User: The target is an Arenimonas protein containing a prolyl 4-hydroxylase alpha subunit Fe(2+) 2OG dioxygenase domain.

Target sequence: MFNARPYVQTIALPGGHHCLVVDNALAEPERWRTLASKHAAQFFVDPHAGYPVRRLELPGPVLTAMDVFFSETFRDRMGFRRVVHGQGWLSLATAAAATPSRASSSGSGQGIGVMSLCLFDDPGLGGMVFPASLFPGDEPPLRVEARYNRLMVFDGASWHAPDIPASGVLADDPAQGRLSLDARFTCRRRLA

Starting nanobody, numbered sequentially along the chain: DVQLVESGGGLVQAGGSLRVSCAASGRTPDIALMGWFRQAPGKEREFVAAINLFADFTYYADSVKGRFTISRDSAKNTVYLQMNSLKPEDTAVYYCAAQDLSLFAFHPDPDEYNYWGQGTQVTVSS

Predicted structure:
């Protein structure tokens, strides 16, 4: 599924967080774009995703492969322990987010690892933006650019949104739209 | 279109090993699963093994579990069937097959497969 021996880049985010980036993450990214196009009618609106998006849920074996890759490559670097729950999707953005969101667990000593892998080849559809706060005029937001087959991994406690231009036109066809392969892993945190 | 070409068949003694290969060409991103069926003389084509091309998840017929291993090399668009501890009842024409579809479905039924190779003969002598 994923290429062996990933080269992990670290990007400092506002508030002392970081984003891990791996280019060329999937061995066969075009197979995922083809699958998404063939199942375009089966994407459902997910009102809880934090931005306007349609999603196709990933089966257990695929989610397990994503968990293994997350746990071997990113989990310890992010200060997480064992994964206790995971969800995964193909995601097709339908509009820009109104506000940045964050993913948090209600459980003490837990956090959420977020994986998002770019499956579009137009960088003008936008990558990810990480604001320091929700207030304008504070520390400037950090932007991570989109690149085809680029994986971003970050702690869901960071404020984040897809960096979709307000003037952008988002296609309904997954092969032409802002398609991503996403997962969220609920993890125990390392003790300080 | 997808074309499938088998190779590596032959004659082997009972208890021996053989590896068959299937090379895929054409629109290979259109396929989600590749596998193997076999057909002995006078019998119907039966499922042997398959591999999911998204996460390398594998499926085996009960008659071959623990003896056969399916694997692949994505750089070569090739699927392998390593057959160990071969028995005379493994003698058949082995067909490579592919499904062009659902990430979420595995079916052992030959009618669910869209693409087929020409087959390679495997003969296990006693």
């Amino acid at each position: 599924m994923f290429n062996a021996r990933p080269y992990v880049q670290t990007i400092a985010l506002p508030g002392g967080h970081h984003c891990l980036v791996v280019d060329n993450a999937l061995a066969e990214p075009e197979r995922w774009r083809t699958l998404a196009s063939k199942h375009a009618a089966q994407f459902f609106v997910d009102p809880h995703a934090g931005y306007p998006v349609r999603r196709l849920e990933l089966p257990g074996p695929v989610l397990t492969a994503m968990d293994v890759f997350f746990s071997e490559t990113f989990r310890d670097r992010m200060g997480f322990r064992r994964v206790v729950h995971g969800q995964g999707w193909l995601s097709l953005a339908t509009a820009a987010a109104a506000t940045p969101s964050r993913a948090s667990s209600s459980g003490s000593g837990q956090g959420i690892g977020v994986m998002s892998l770019c499956l579009f080849d137009d960088p003008g559809l936008g990558g990810m933006v990480f604001p320091a706060s929700l207030f304008p005029g504070d520390e400037p937001p950090l932007r991570v650019e989109a690149r085809y087959n680029r994986l971003m991994v970050f702690d869901g406690a960071s404020w984040h949104a897809p960096d979709i231009p307000a003037s952008g036109v988002l296609a309904d066809d997954p092969a032409q739209g802002r398609l991503s392969l996403d997962a969220r892993f609920t993890c125990r945190r390392r003790l300080a | 279109d997808v074309q499938l070409v088998e190779s590596g068949g032959g004659l082997v003694q009972a208890g021996g090993s053989l590896r068959v290969s299937c090379a895929a060409s054409g629109r290979t991103p259109d396929i989600a699963l590749m596998g193997w069926f076999r057909q002995a003389p006078g019998k119907e084509r039966e499922f042997v093994a398959a591999i999911n091309l998204f996460a390398d998840f594998t499926y085996y017929a009960d008659s071959v579990k623990g003896r056969f291993t399916i694997s692949r090399d994505s750089a070569k668009n090739t699927v392998y069937l390593q057959m160990n501890s071969l028995k005379p009842e493994d003698t058949a024409v082995y067909y490579c097959a592919a499904q062009d579809l659902s990430l979420f479905a595995f079916h052992p039924d030959p009618d669910e497969y869209n693409y087929w190779g020409q087959g390679t003969q495997v003969t296990v002598s006693s």

Model: All structures and binding outcomes here are computed, and none is measured experimentally.

User: The first design makes the binder mutations T28→I, F54→L, A55→I and Y113→F. In CDR1, T28 has a backbone hydrogen bond to target R31. In CDR2, F54 touches target R31, W32 and L35, and A55 touches target V62. Y113 in CDR3 has no lasting contact. What happens?

Model: Predicted binding improves, and this becomes the parent sequence. Binder I28 and L54 keep the old contacts, F113 stays uninvolved, and I55 spreads over target P61, V62 and A65. Binder L101 also gains target R31, and L103 gains target H39, while binder F57 and S74 lose contacts. Isoleucine may fill the nonpolar patch better than alanine, but no mutation is isolated.

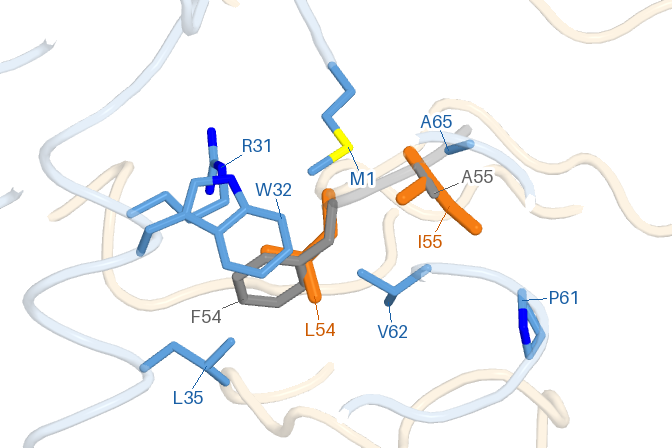
F54→L and A55→I near target R31, W32, L35, P61, V62 and A65, with old side chains gray, new ones orange and target residues blue. Here and below, any dashes link polar atoms that lie close in one sampled model; the text goes by what most predictions agree on, which may be fewer bonds.

User: What about L103→M? This CDR3 leucine rests against target L35, H39, L56, L58 and P59, with a backbone hydrogen bond to H39.

Model: Predicted binding is essentially unchanged, so the parent sequence stays. Methionine makes the same contacts, suggesting that the site accepts another flexible hydrophobic side chain of similar size.

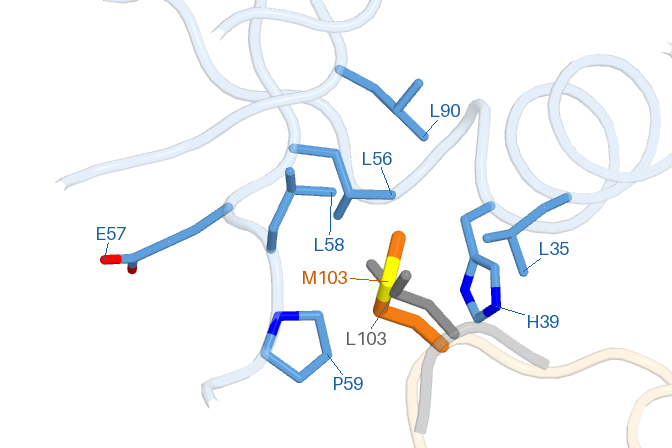
L103→M among target L35, H39, L56, L58 and P59.

User: And S102→G, where the CDR3 serine only grazes target L35 and H39?

Model: It is predicted to impair binding, and serine is retained. Glycine forms a backbone hydrogen bond to target H39, but binder L54, F104 and F106 lose target L35, H39 and P59, respectively. Added flexibility may unsettle the loop.

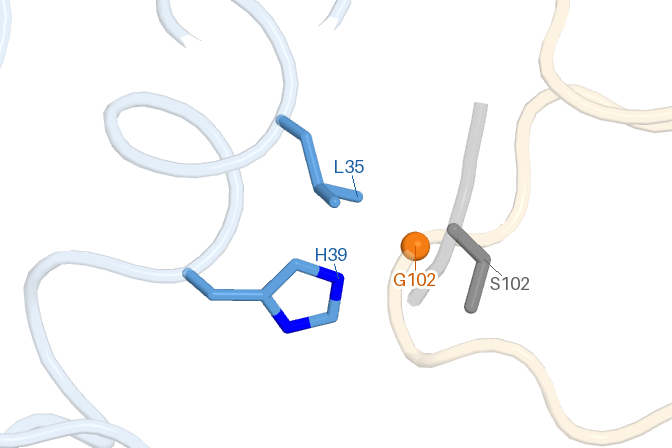
S102→G beside target L35 and H39.

User: How does I55→R with L103→F fare? Binder I55 covers target P61, V62 and A65, and L103 sits among target L35, H39, L56, L58 and P59.

Model: Predicted binding is far weaker, and the pair is dropped. The binder cannot be placed reliably, so its new contacts are unknown. Either a charge on a nonpolar patch or a rigid ring in the leucine's site could be responsible.

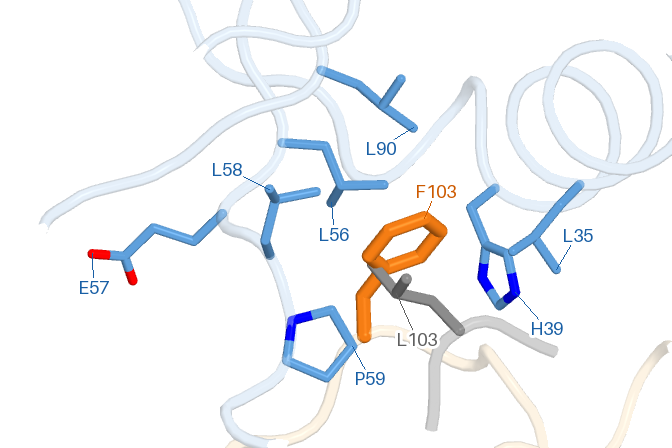
L103→F with target L35, H39, L56, L58 and P59.

User: Next come D30→I and F104→I. D30 in CDR1 brushes target T34 and K38, while F104 in CDR3 lies against target H39 and P59.

Model: This is computed to be strongly unfavorable and is not kept. No dependable bound arrangement emerges. Losing the aromatic ring or the acid near a lysine might matter, but the two cannot be separated.

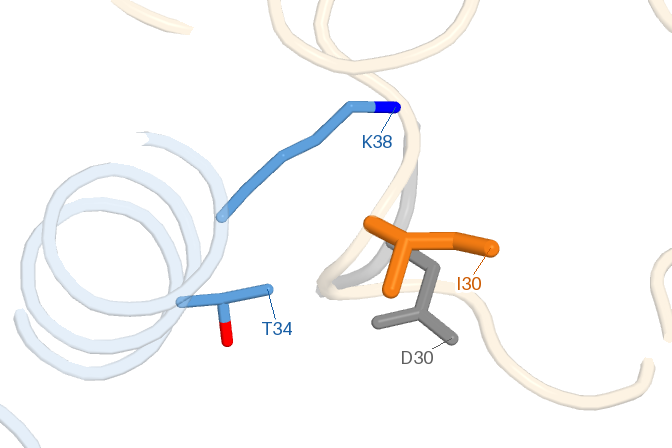
D30→I near target T34 and K38.

User: What about F104→L with F106→W? Binder F104 touches target H39 and P59, and its CDR3 neighbor F106 covers target P59, P61 and V62.

Model: Predicted binding is reduced, so both phenylalanines stay. Neither replacement holds a steady contact, and binder L54 and L101 lose target L35 and R31, respectively. Phenyl rings often stack well on proline, and their fit may matter at one or both positions.

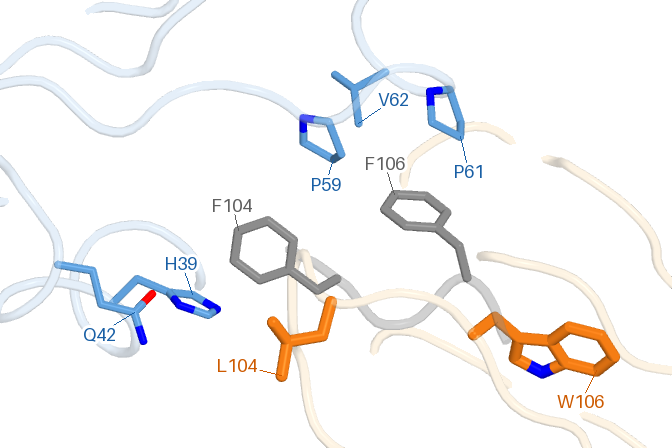
F104→L and F106→W near target H39, P59, P61 and V62.

User: Binder I31, in CDR1, has a backbone hydrogen bond to target R31. What does I31→L do?

Model: It is predicted to strengthen binding and joins the parent sequence. Leucine keeps the same backbone bond, so the contacts do not explain the gain.

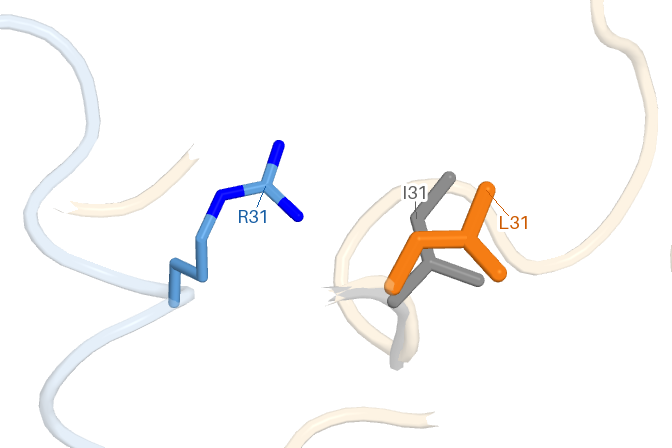
Binder I31→L beside target R31.

User: How about D30→Y with L53→Y? Binder D30 skims target R31, T34 and K38, and L53 in CDR2 leans on target R31.

Model: Predicted binding is weaker, and neither is kept. Binder Y30 meets target T34 and Y53 still meets target R31, but binder I28 loses its backbone bond. Binder L101 trades packing against target K38 for a backbone bond to it. The larger rings may displace their neighbors.

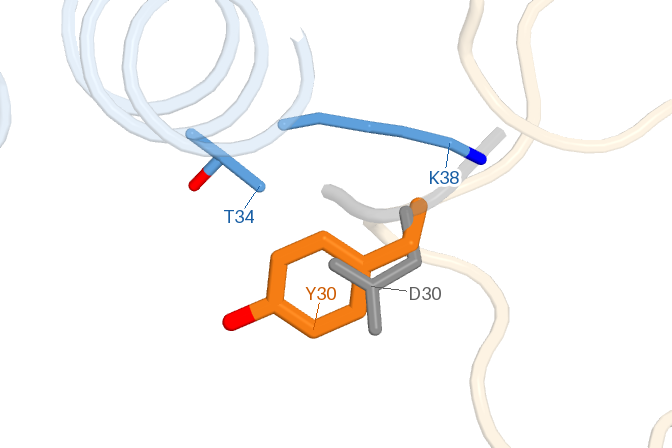
D30→Y near target T34 and K38.

User: And P29→L with S102→D? P29 in CDR1 lightly touches target R31 and T34, as S102 does target L35 and H39.

Model: The pair is predicted to improve binding, and both enter the parent sequence. Binder L29 settles against target R31, and D102 hydrogen-bonds to target H39. Marginal contacts become definite ones, and either mutation could supply the benefit.

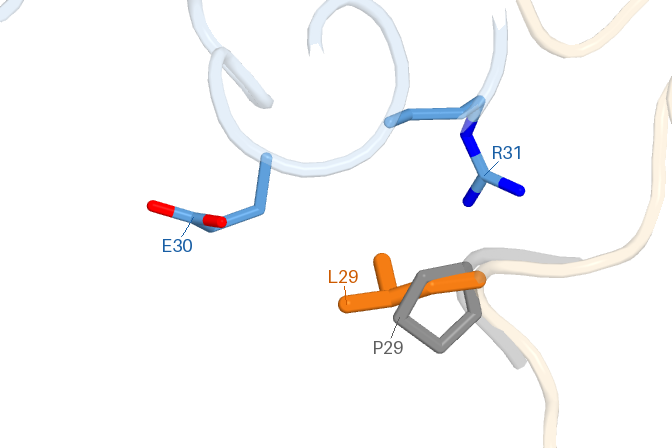
P29→L beside target E30 and R31.

User: Another design combines L29→P, I55→V, L101→F and F106→S. L29 touches target R31, and I55 target M1, P61, V62 and A65. In CDR3, L101 lies along target R31, T34, L35 and K38, and F106 along target P59, P61 and V62.

Model: Predicted binding is greatly reduced, so the parent sequence stands. Binder V55 and F101 remain engaged, but P29 only grazes target R31 and S106 loses contact. The hydrogen bonds from binder I28 to target R31 and binder D56 to target M1 also go. Lost hydrophobic coverage is a plausible cause, though no single mutation can be blamed.

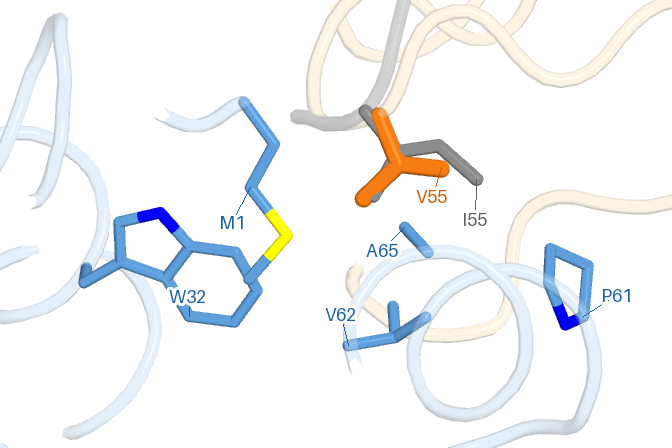
I55→V among target M1, W32, P61, V62 and A65.

User: What does L53→R do alone, given that the leucine rests on target R31?

Model: It is predicted to weaken binding sharply and is discarded. The arginine forms a salt bridge with target E28 but sits near the positive target R31, which loses its packing with binder L54 and L101. Repulsion and lost packing probably outweigh the bridge.

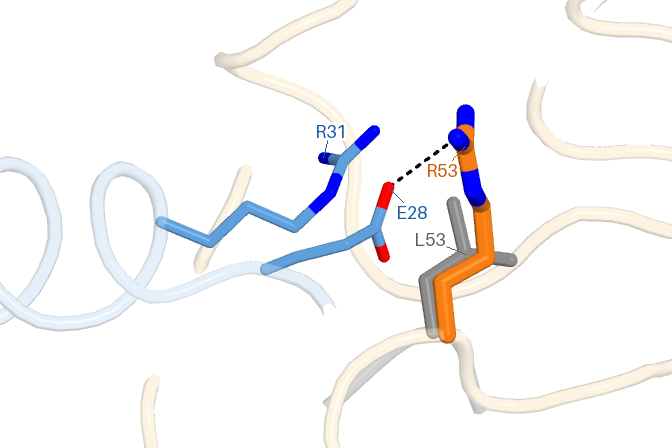
L53→R near target E28 and R31.

User: And L54→D? This leucine contacts target R31, W32 and L35.

Model: Predicted binding is much weaker, and leucine stays. Aspartate makes a salt bridge with target R31 but gives up the nonpolar contacts, while binder I28, L53 and D56 also lose interactions. This face of the target helix seems to need hydrophobic cover more than charge pairing.

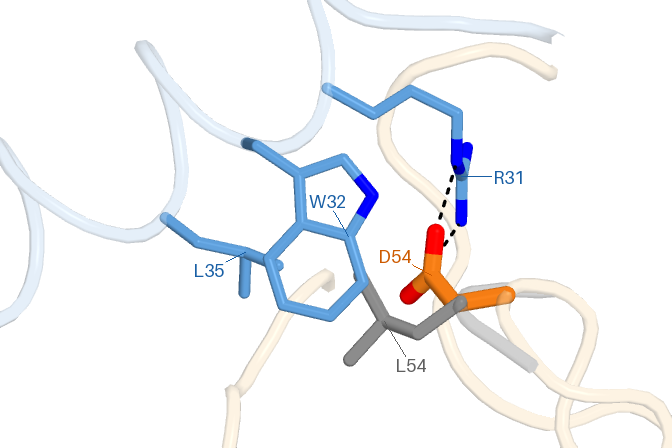
L54→D beside target R31, W32 and L35.

User: What about L103→I, at the site formed by target L35, H39, L56, L58 and P59?

Model: Predicted binding is about the same, and the parent sequence keeps leucine. Isoleucine retains target L35, H39 and P59 and the backbone bond, but misses target L56 and L58, so those contacts may be dispensable. Binder L29 also picks up target E30.

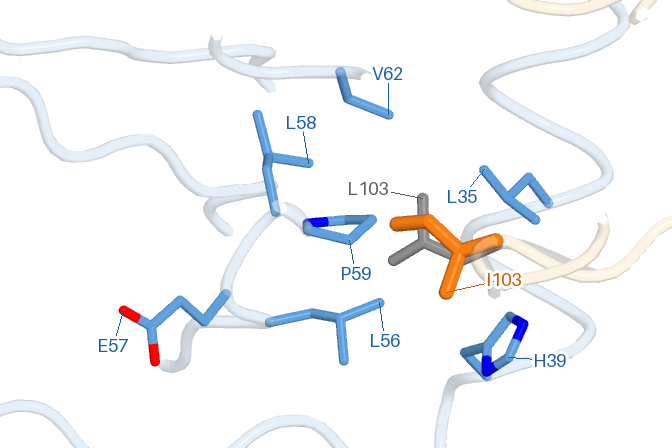
L103→I among target L35, H39, L56, L58 and P59.

User: Consider L29→Y, D30→Y, L54→R and F104→H together. L29 touches target R31, D30 skims target R31, T34 and K38, L54 covers target R31, W32 and L35, and F104 meets target H39 and P59.

Model: The design is predicted to impair binding severely and is set aside. Its placement is too uncertain to read contacts from. Arginine at binder position 54 might repel target R31, but the other mutations could contribute.

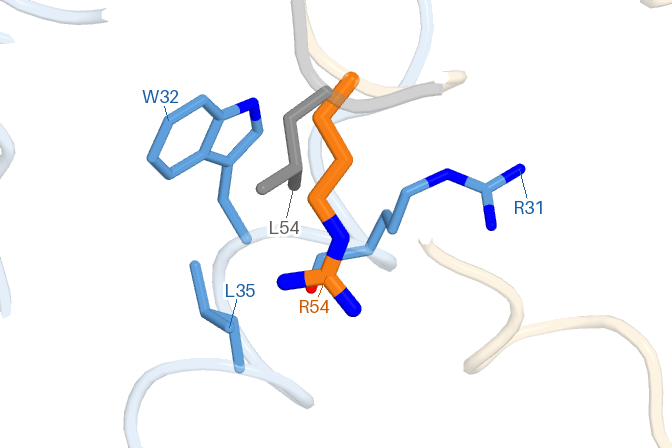
L54→R laid onto the parent sequence's pose, with target R31, W32 and L35.

User: What of I28→D, D30→N, L31→G and F104→L? Binder I28 and L31 have backbone bonds to target R31, D30 brushes target R31, T34 and K38, and F104 touches target H39 and P59.

Model: These are computed to be highly unfavorable, and none carries forward. Binder D28 and L104 disengage, and G31 hardly reaches target R31. Binder N30 meets target T34 and L29 gains a backbone bond to target R31, but binder L54 and L101 lose some packing. A reshaped CDR1, the missing ring or both may be responsible.

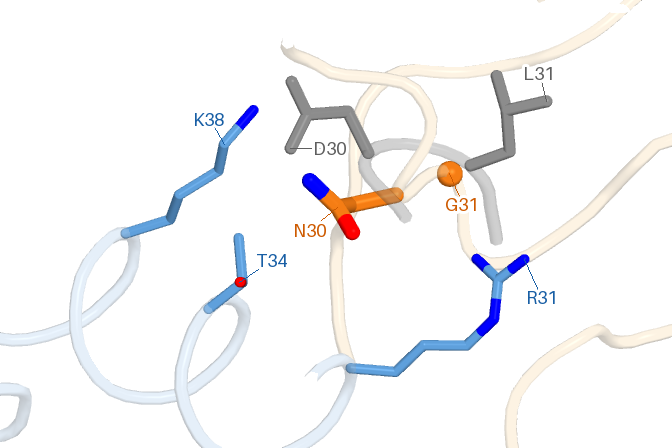
D30→N and L31→G near target R31, T34 and K38.

User: How does L53→E with L103→D do? L53 leans on target R31, and L103 occupies the site around target L35, H39 and P59.

Model: Predicted binding is far weaker, so both leucines remain. Binder E53 forms a salt bridge with target R31, but D103 makes no stable contact, and binder L54, D56 and L101 lose interactions. Burying an acid in the largely nonpolar site is probably costly, although that mutation is not tested alone.

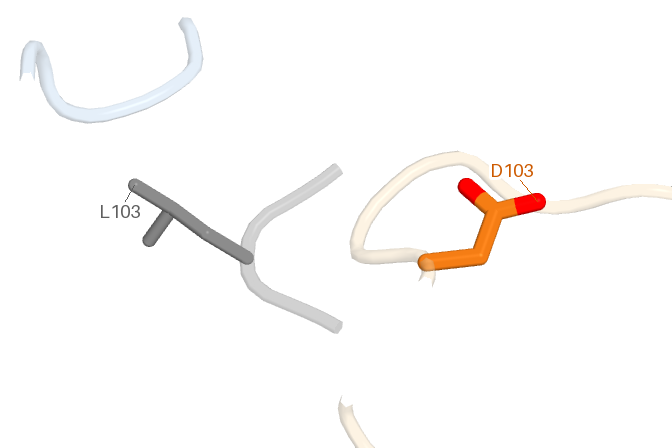
L103→D with the old binder laid onto the new pose and no target residue near enough to draw.

User: And P108→F? This CDR3 proline has no persistent contact with the target.

Model: Predicted binding is stronger, and the mutation is adopted. Phenylalanine makes no steady contact either, though binder F57 now reaches target T64 and A65. The effect may be indirect, through loop shape, but the contacts do not establish that.

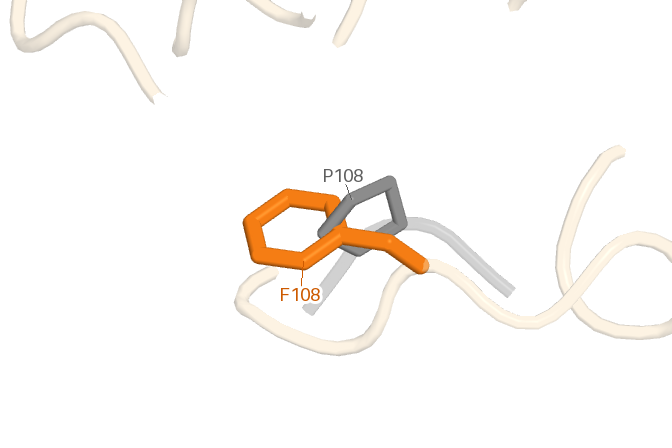
P108→F, with no target residue near enough to draw.

User: Which design is best overall, and what does this target want?

Model: The best carries T28→I, P29→L, I31→L, F54→L, A55→I, S102→D, P108→F and Y113→F. Its predicted binding is much stronger than the starting nanobody's, and its interface is modelled with confidence.

Final sequence: DVQLVESGGGLVQAGGSLRVSCAASGRILDLALMGWFRQAPGKEREFVAAINLLIDFTYYADSVKGRFTISRDSAKNTVYLQMNSLKPEDTAVYYCAAQDLDLFAFHFDPDEFNYWGQGTQVTVSS

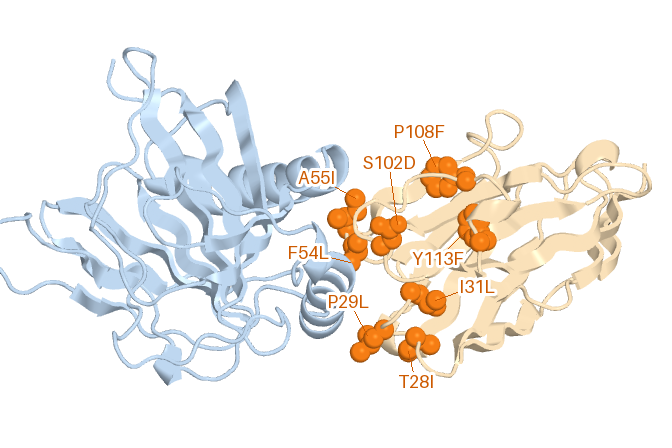
The final complex, with the target pale blue, the binder pale orange and side chains that differ from the start as orange spheres.

The predictions favor hydrophobic cover of the target helix around R31 and L35 and of the patch from P59 to A65. On the binder, that means leucines at 53, 54 and 101 and isoleucine at 55. Position 103 suits leucine and tolerates methionine or isoleucine. Phenylalanines at 104 and 106 appear worth keeping, though they are only ever replaced alongside other mutations.

Polar contacts complete the modelled interface: backbone bonds from binder I28 and L31 to target R31 and from binder L103 to target H39, hydrogen bonds from binder D56 to the target M1 backbone and from binder D102 to target H39, and a salt bridge from framework R72 to target E28. Binder L31 and F108 are favored for reasons the contacts leave unclear.

The predictions disfavor glycine at binder position 102 and designs that put a charge at 53, 54, 55 or 103, even when a new salt bridge forms.